Interviewer: The target is a GDSL family lipase from Sphingomonadaceae.

Target sequence: MMKMIAVPMGAMLLAASIGVNAQTRTDQQQPTDAAEIRLHQDWAWLGRYAAANAALPSATAPRTVFIGDSITQGWYDKVPAFFSNTRIDRGIGGQTTPQMLVRFRADVVNLRPAVVQIMGGTNDIAGNTGPMTAEQTKDNIMAMADIARANGIRVILASIPPADHFPWRPGLETASKIAAMNLWLKAYAARIGATYADYWTALHDGDALRATLTYDGVHPNEAGYAAMAPVAERAIRTALSKPAPGLGR

Starting binder: MDELRYKFLKYRSEFMEYYNENISQMDKLGFTDEEKKEFLKYAKAVFKKLGEFRKALEKGDKKKAEKALKDFKEASKEFEKFAKKVDKRIEKKK

Backbone model:
Amino acid sequence: MMKMIAVPMGAMLLAASIGVNAQTRTDQQQPTDAAEIRLHQDWAWLGRYAAANAALPSATAPRTVFIGDSITQGWYDKVPAFFSNTRIDRGIGGQTTPQMLVRFRADVVNLRPAVVQIMGGTNDIAGNTGPMTAEQTKDNIMAMADIARANGIRVILASIPPADHFPWRPGLETASKIAAMNLWLKAYAARIGATYADYWTALHDGDALRATLTYDGVHPNEAGYAAMAPVAERAIRTALSKPAPGLGR
Amino acid sequence: MDELRYKFLKYRSEFMEYYNENISQMDKLGFTDEEKKEFLKYAKAVFKKLGEFRKALEKGDKKKAEKALKDFKEASKEFEKFAKKVDKRIEKKK
């Protein structure tokens, strides 16, 4: 279902008034605030794709699952035609790698794909769920790759797309952290026999996401996803050319 | 200070979800080019105040954190005025 701009700021303003009347609040507003409820009860949002997972029909050919954050979610939102019975989107906006790790079995392993693409780290660098070191981000990516490989799933490790700023973190150094993580991702993919999908090269202008390919310097527009599509298609072909990991386990 | 830290986490989470959903769907929702530019302008103002709030909380500076919360509420009200105009225009087109 298409979302309007009117995810009402009223829910935010209603919450903002809590502090003024904290001692005199007489209503039960907690159960109606979905984002706050998820913060406490479904932090990684296991419920987001539960119905879609249960309804997923049998694969007609080897299936690829794309797990990620808002950049992966936006791919489906902008270019749903890129996805199909054999290409499944499981992006959740704003997610950090520890959140992706928590849902990795439910949203990837249990779908029994031949291939998984893992694209994460933007929101770790931004600190969306608190401070993250690069080593913690790497540990979470390695854990997801380990789980995938233990279950016979070929891994595509995606570069973190270029950005020289995050609008929600003014002044944060981003480009050098992205470059360092991408250097590691490429080397790690080679070490474990995974495929590296280099979206950074397809999208960049210097350290930035090319202005004509983005809304805000972070999120690709339709042209940005069109530039990503051939990278993904080559990565899927390369991954499928390899034997399934864990053969003889 | 714990109450202020809780408010920061809640407000950042709510605004980030709002931002991500609209940034991802601007074209499908029928934003004009001017409205896209204004959305980013108002969002930047809100993010700036959330950043000031975060920094004050990291330093344990309660007075600065309370000021930043007030400033965030003001920026959010200006964004809400803009958002209501866009919602009304888009709703009329339907």
């Amino acid at each position: 279902m298409m979302k309007m701009i009117a995810v009402p700021m009223g829910a935010m303003l209603l919450a903002a008034s809590i502090g003024v009347n904290a001692q005199t609040r007489t209503d039960q507003q907690q159960p109606t605030d979905a984002a706050e409820i998820r913060l406490h009860q479904d932090w990684a949002w296991l419920g987001r794709y539960a119905a879609a997972n249960a309804a997923l029909p049998s694969a007609t050919a080897p299936r690829t699952v794309f797990i990620g954050d808002s950049i992966t979610q936006g791919w489906y939102d902008k270019v749903p035609a890129f996805f199909s019975n054999t290409r499944i989107d499981r992006g959740i906006g704003g997610q950090t790698t520890p959140q992706m790790l928590v849902r990795f079995r439910a949203d990837v392993v249990n779908l029994r794909p031949a291939v998984v693409q893992i694209m994460g780290g933007t929101n770790d660098i931004a600190g969306n769920t608190g401070p993250m070191t690069a080593e913690q981000t790497k540990d979470n990516i390695m854990a997801m790759a380990d789980i995938a490989r233990a279950n016979g799933i070929r891994v595509i490790l995606a570069s973190i797309p270029p950005a020289d700023h995050f609008p929600w973190r003014p002044g944060l150094e981003t480009a050098s952290k992205i470059a360092a993580m991408n250097l590691w991702l490429k080397a790690y993919a080679a070490r474990i026999g995974a495929t590296y999908a280099d979206y950074w090269t397809a999208l960049h202008d210097g350290d930035a996401l090319r202005a004509t390919l983005t809304y805000d310097g972070v999120h690709p527009n339709e042209a940005g996803y069109a530039a990503m599509a051939p990278v993904a298609e080559r990565a899927i072909r390369t991954a499928l050319s390899k034997p399934a990991p864990g053969l003889g386990r | 200070m714990d109450e202020l830290r809780y408010k920061f986490l809640k407000y950042r989470s709510e605004f980030m979800e709002y931002y991500n959903e609209n940034i991802s769907q601007m074209d499908k929702l029928g934003f004009t080019d001017e409205e896209k530019k204004e959305f980013l302008k108002y969002a930047k103002a809100v993010f700036k105040k959330l950043g000031e709030f975060r920094k004050a909380l990291e330093k344990g500076d309660k007075k600065k954190a309370e000021k930043a919360l007030k400033d965030f509420k003001e920026a959010s009200k200006e964004f809400e005025k803009f958002a209501k105009k866009v919602d009304k225009r888009i709703e009329k087109k339907k």

All the complexes here are models, and the binding outcomes drawn from them are predictions, not measurements.

The first candidate makes binder edits E17Y, D27Y and F47L. What do the original residues touch?

Designer: In helix 1, E17 forms a salt bridge with target R38, and D27 hydrogen-bonds to target Y215. F47, in helix 2, rests against target P167 and W168. Predicted binding is much weaker, and the model finds no reliable placement. Removing both carboxylates and an aromatic ring may cost too many anchors, so the start remains the incumbent.

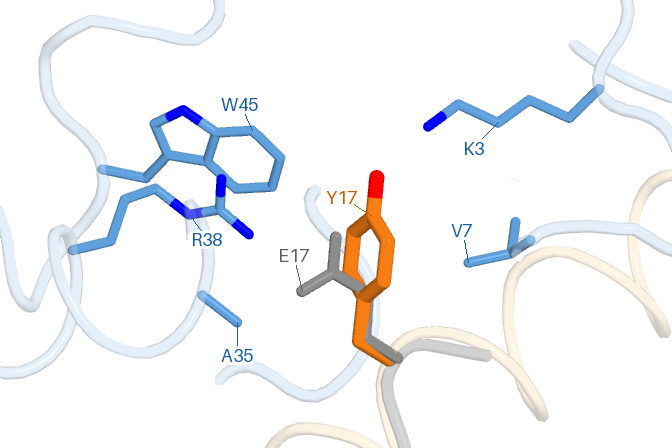
E17Y, overlaid on the earlier pose near target R38 and W45, with the old side chain gray, the new one orange and target residues blue. Dashes in these pictures mark polar contacts in a single prediction; the text follows the consensus of the predictions, so the two can differ.

Interviewer: What about M16L, F47W and D87W?

Designer: M16 lies against target W168, beside F47's contact, and D87 in helix 3 touches target A6. Predicted affinity rises, making this the incumbent. L16 and W47 keep their predecessors' partners, while W87 finds no steady one. The binder shifts, its R12 settling against target N128 and its F31 leaving target I5. Tryptophan's broader ring may cover the proline and indole better, though no edit is isolated.

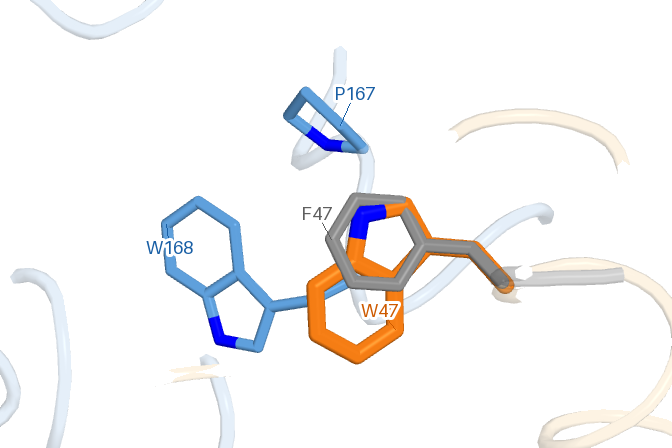
F47W beside target P167 and W168.

Interviewer: And L29T with A83S?

Designer: L29 has no lasting contact in the incumbent, and A83 only grazes target M9. Predicted binding is about the same, so neither edit is kept. T29 reaches target M1 and S83 has no stable partner, suggesting these contacts matter little.

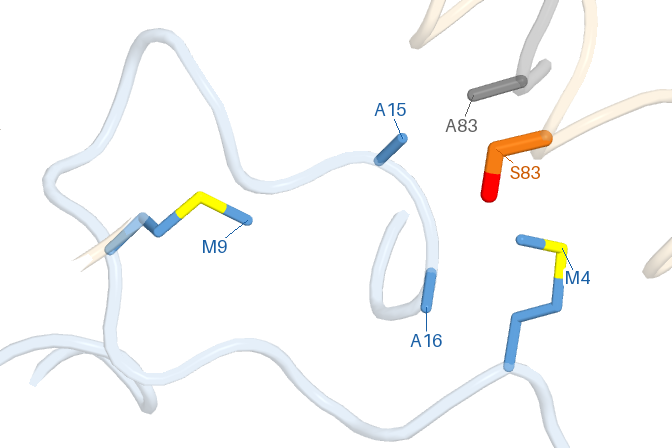
A83S near target M4, M9, A15 and A16.

Interviewer: How do Y18L, I23H and D33R fare?

Designer: Y18 sits against target I5 and M9, I23 against target H219, and D33 has no steady partner. This is expected to be a far weaker binder, and the incumbent stays. L18 and R33 make no lasting contact. H23 touches target Y215, D216 and H219, with a backbone hydrogen bond to target K78, but binder R12 loses its packing on target N128. A polar ring may suit position 23 poorly, though the edits are confounded.

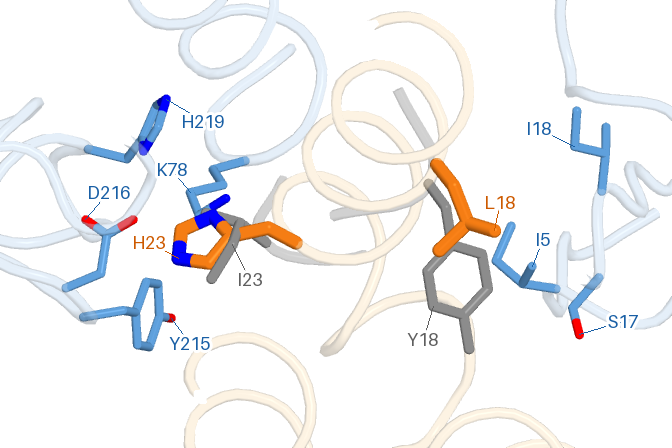
I23H and Y18L, with target I5, K78, Y215, D216 and H219.

Interviewer: What happens with F72M, K73Y and S76T?

Designer: All sit in helix 3, without steady target contacts. Predicted affinity is essentially unchanged, and they are dropped. The replacements don't engage the target either, which probably explains it, although binder R12 gains a hydrogen bond to the backbone of target G127.

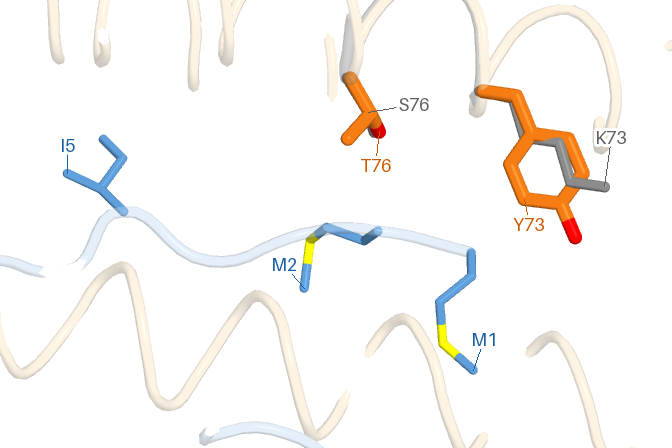
S76T and K73Y, with target M1, M2 and I5.

Interviewer: And Y18E with E91D?

Designer: Y18 leans on target I5 and M9, while E91 has no regular partner. Expected binding holds level, so the incumbent stands. E18 merely brushes target M4, I5 and A6, and D91 remains unengaged. The tyrosine's packing looks dispensable.

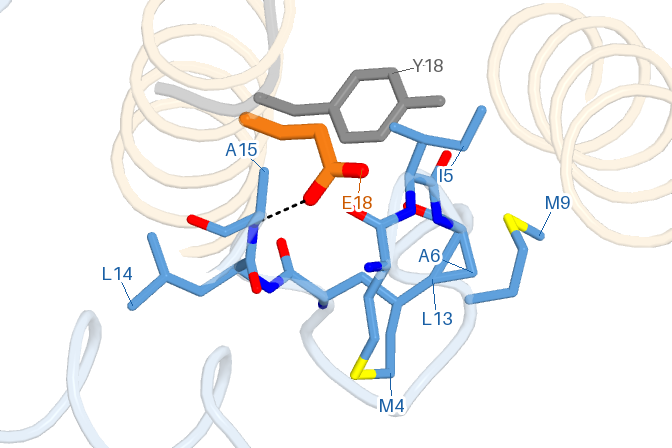
Y18E near target M4, I5, A6 and M9.

Interviewer: What do R12Y, Y19K and E91M do?

Designer: R12 lies against target N128 and hydrogen-bonds to its backbone. Y19 touches and hydrogen-bonds to target D216, and E91 is free. Predicted affinity falls sharply, with no dependable binding arrangement, so the edits are discarded. Lysine could in principle pair with aspartate, but it lacks tyrosine's shape, and tyrosine cannot reproduce arginine's flexible reach. Either loss could be responsible.

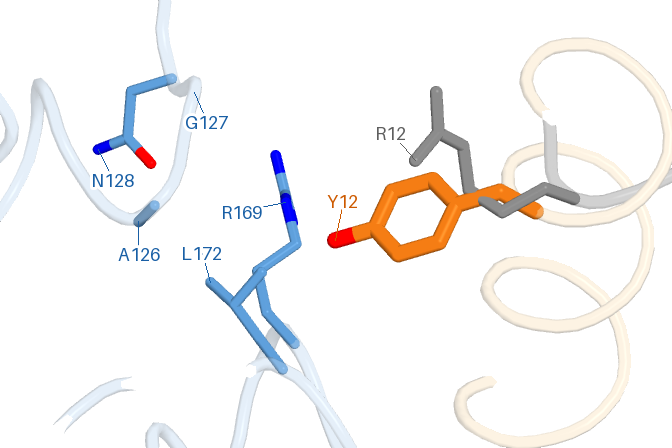
R12Y near target G127, N128 and R169.

Interviewer: How about S24R, K28H and K36W?

Designer: S24 nestles against target D77 and hydrogen-bonds to it, K28 bonds to that aspartate's backbone, and K36 has no steady contact. The set is expected to reduce affinity greatly and isn't kept. Yet R24 makes a salt bridge with target D77 and touches target Q73 and G74, while W36 meets target Y215. H28 only skims target D77. The new contacts don't explain the drop, though arginine may crowd a spot that fits serine.

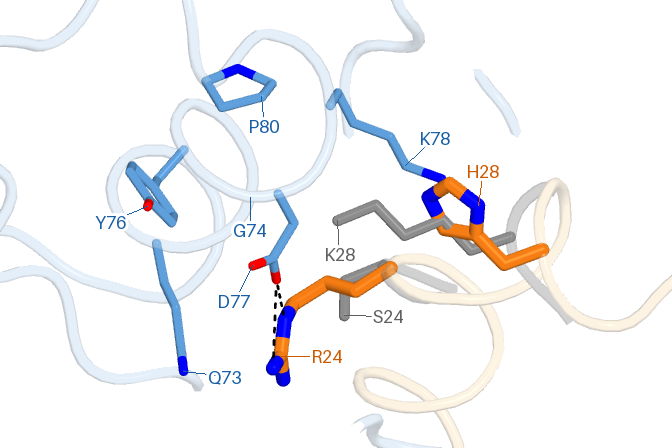
S24R and K28H, with target Q73, G74, D77 and K78.

Interviewer: What comes of E14Q with Y18L?

Designer: E14 sits near target E36, a like charge, and Y18 still contacts target I5 and M9. Predicted binding is stronger, and this becomes the incumbent. Q14 lightly touches target V7, D33 and A35, while L18 rests on target M4 and I5. A neutral amide plausibly relieves the repulsion, though it isn't tested alone. Y18L's presence here also suggests that its companions caused the earlier drop.

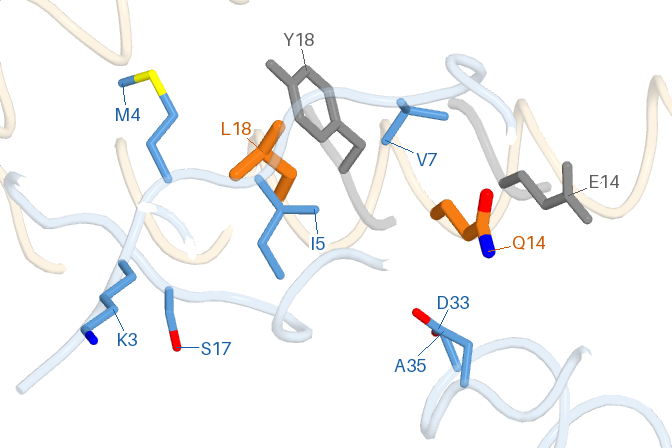
Y18L and E14Q, with target M4, I5, V7, D33 and A35.

Interviewer: And K10F, N22W and K73E?

Designer: K10 lies along target E36 and forms a salt bridge with it. N22 contacts target M4, and K73 grazes target P8. This candidate is expected to be a weaker binder, leaving the incumbent in place. F10 touches target E36 and L39 but cannot pair charges, a likely cost. W22 and E73 just brush target V7 and I18, respectively.

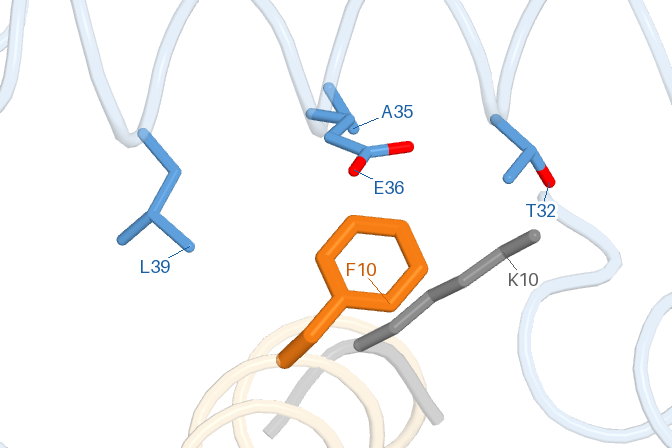
K10F near target T32, A35, E36 and L39.

Interviewer: What about M26F, D27E and F72Y?

Designer: M26 rests on target Y215. D27 hydrogen-bonds to that tyrosine and forms a salt bridge with target K78, while F72 now touches target V7. Together the edits are expected to enhance affinity, and they carry forward. F26 and E27 keep the same partners, and Y72 has no steady one. As the binder shifts, its N20 gains a hydrogen bond to target H219 and its W87 meets target I5. Ring-on-ring packing and a longer acid may seat helix 1 better.

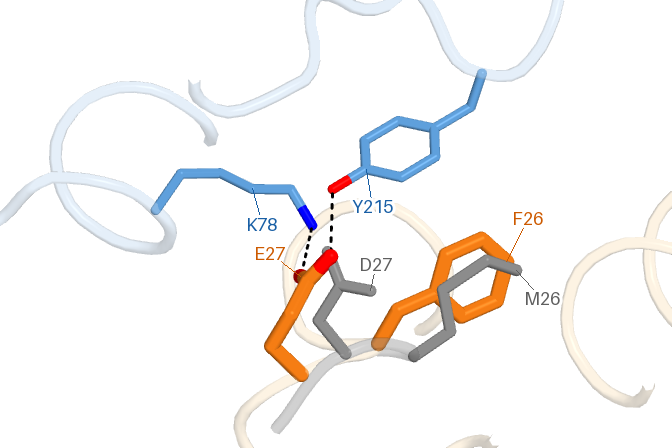
D27E and M26F beside target K78 and Y215.

Interviewer: How does the incumbent take L9D, F26I and W47Y?

Designer: L9 grazes target L39, F26 lies on target Y215, and W47 covers target P167 and W168. Predicted binding is far weaker, so nothing carries forward. The replacements keep those partners, but the binder moves. Its Y6 and N20 lose hydrogen bonds to target H40 and H219, its R12 loses packing on target N128, and its E27 nears the like-charged target E222. Smaller side chains at 26 and 47, or an acid beside a leucine, may unsettle the fit.

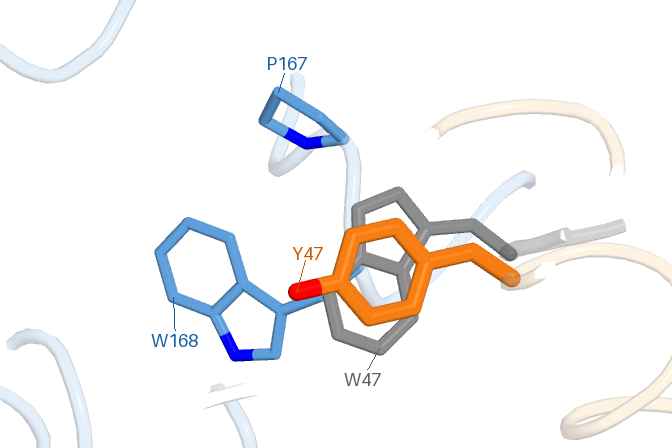
W47Y beside target P167 and W168.

Interviewer: And S76A with E80S?

Designer: S76 has no stable partner, and E80 just reaches target S17. Predicted affinity hardly moves, and the incumbent stays. A76 and S80 brush target I18 and A15, respectively. Binder W87 leaves target I5, apparently at little cost.

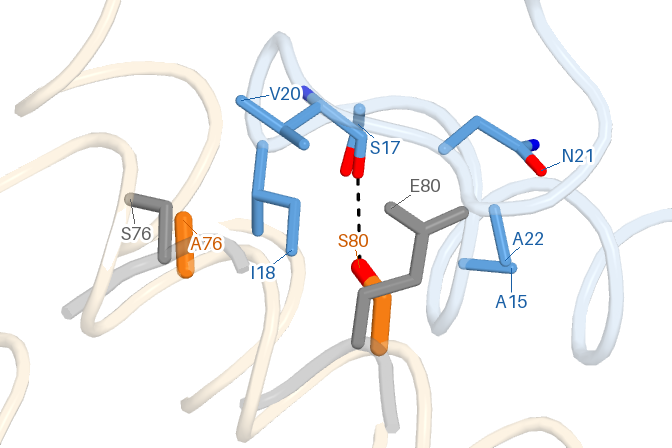
E80S and S76A near target A15, S17 and I18.

Interviewer: What about E80S with I90V?

Designer: E80 has that faint contact with target S17, and I90 has nothing steady. Expected binding is again much the same, so neither is kept. Neither replacement holds on to the target, consistent with helix 3 being peripheral.

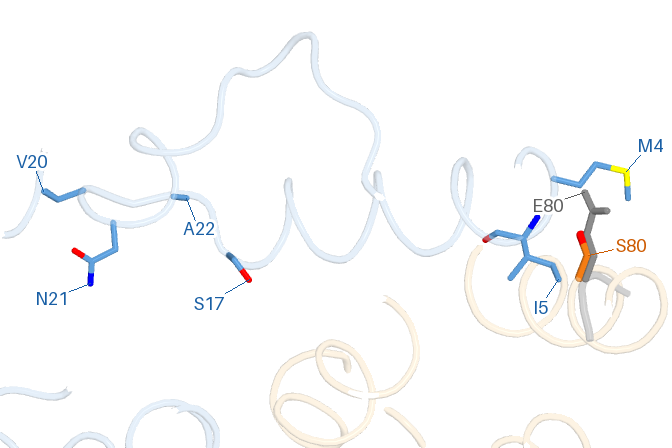
E80S near target S17, V20 and N21.

Interviewer: Which design comes out best overall?

Designer: The incumbent carrying E14Q, M16L, Y18L, M26F, D27E, F47W, F72Y and D87W. Its predicted binding is far stronger than the start's, and its interface is modeled with confidence.

Final binder: MDELRYKFLKYRSQFLELYNENISQFEKLGFTDEEKKEFLKYAKAVWKKLGEFRKALEKGDKKKAEKALKDYKEASKEFEKFAKKVWKRIEKKK

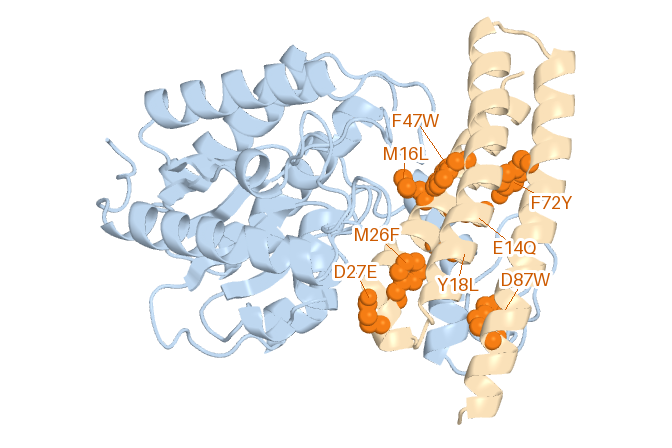
The whole final complex, with the target pale blue, the binder pale orange and side chains that differ from the start as orange spheres.

Interviewer: What does this target want from a binder?

Designer: The predictions favor an interface carried by helix 1, supported by helix 2. Since edits came in groups, each position's role is an inference.

Near target E36, they favor a positive K10 and a neutral Q14. The acids E17 and E27 pair with target R38 and K78. Hydrogen bonds run from binder Y6 to target E36 and H40, R12 to target N128, Y19 to target D216, N20 to target H219, E21 to target Q73, and a small S24 to target D77.

Hydrophobic side chains suit the target's rings: L16 and a broad W47 at the target's P167 and W168 patch, and I23, L40 and an aromatic F26 around target Y215. Position 18 and much of helix 3 appear tolerant.

The predictions argue against removing salt bridges, replacing R12 or Y19, placing acids near target acids, enlarging position 24, or shrinking the rings at 26 and 47. Added contacts alone are no assurance of stronger predicted binding.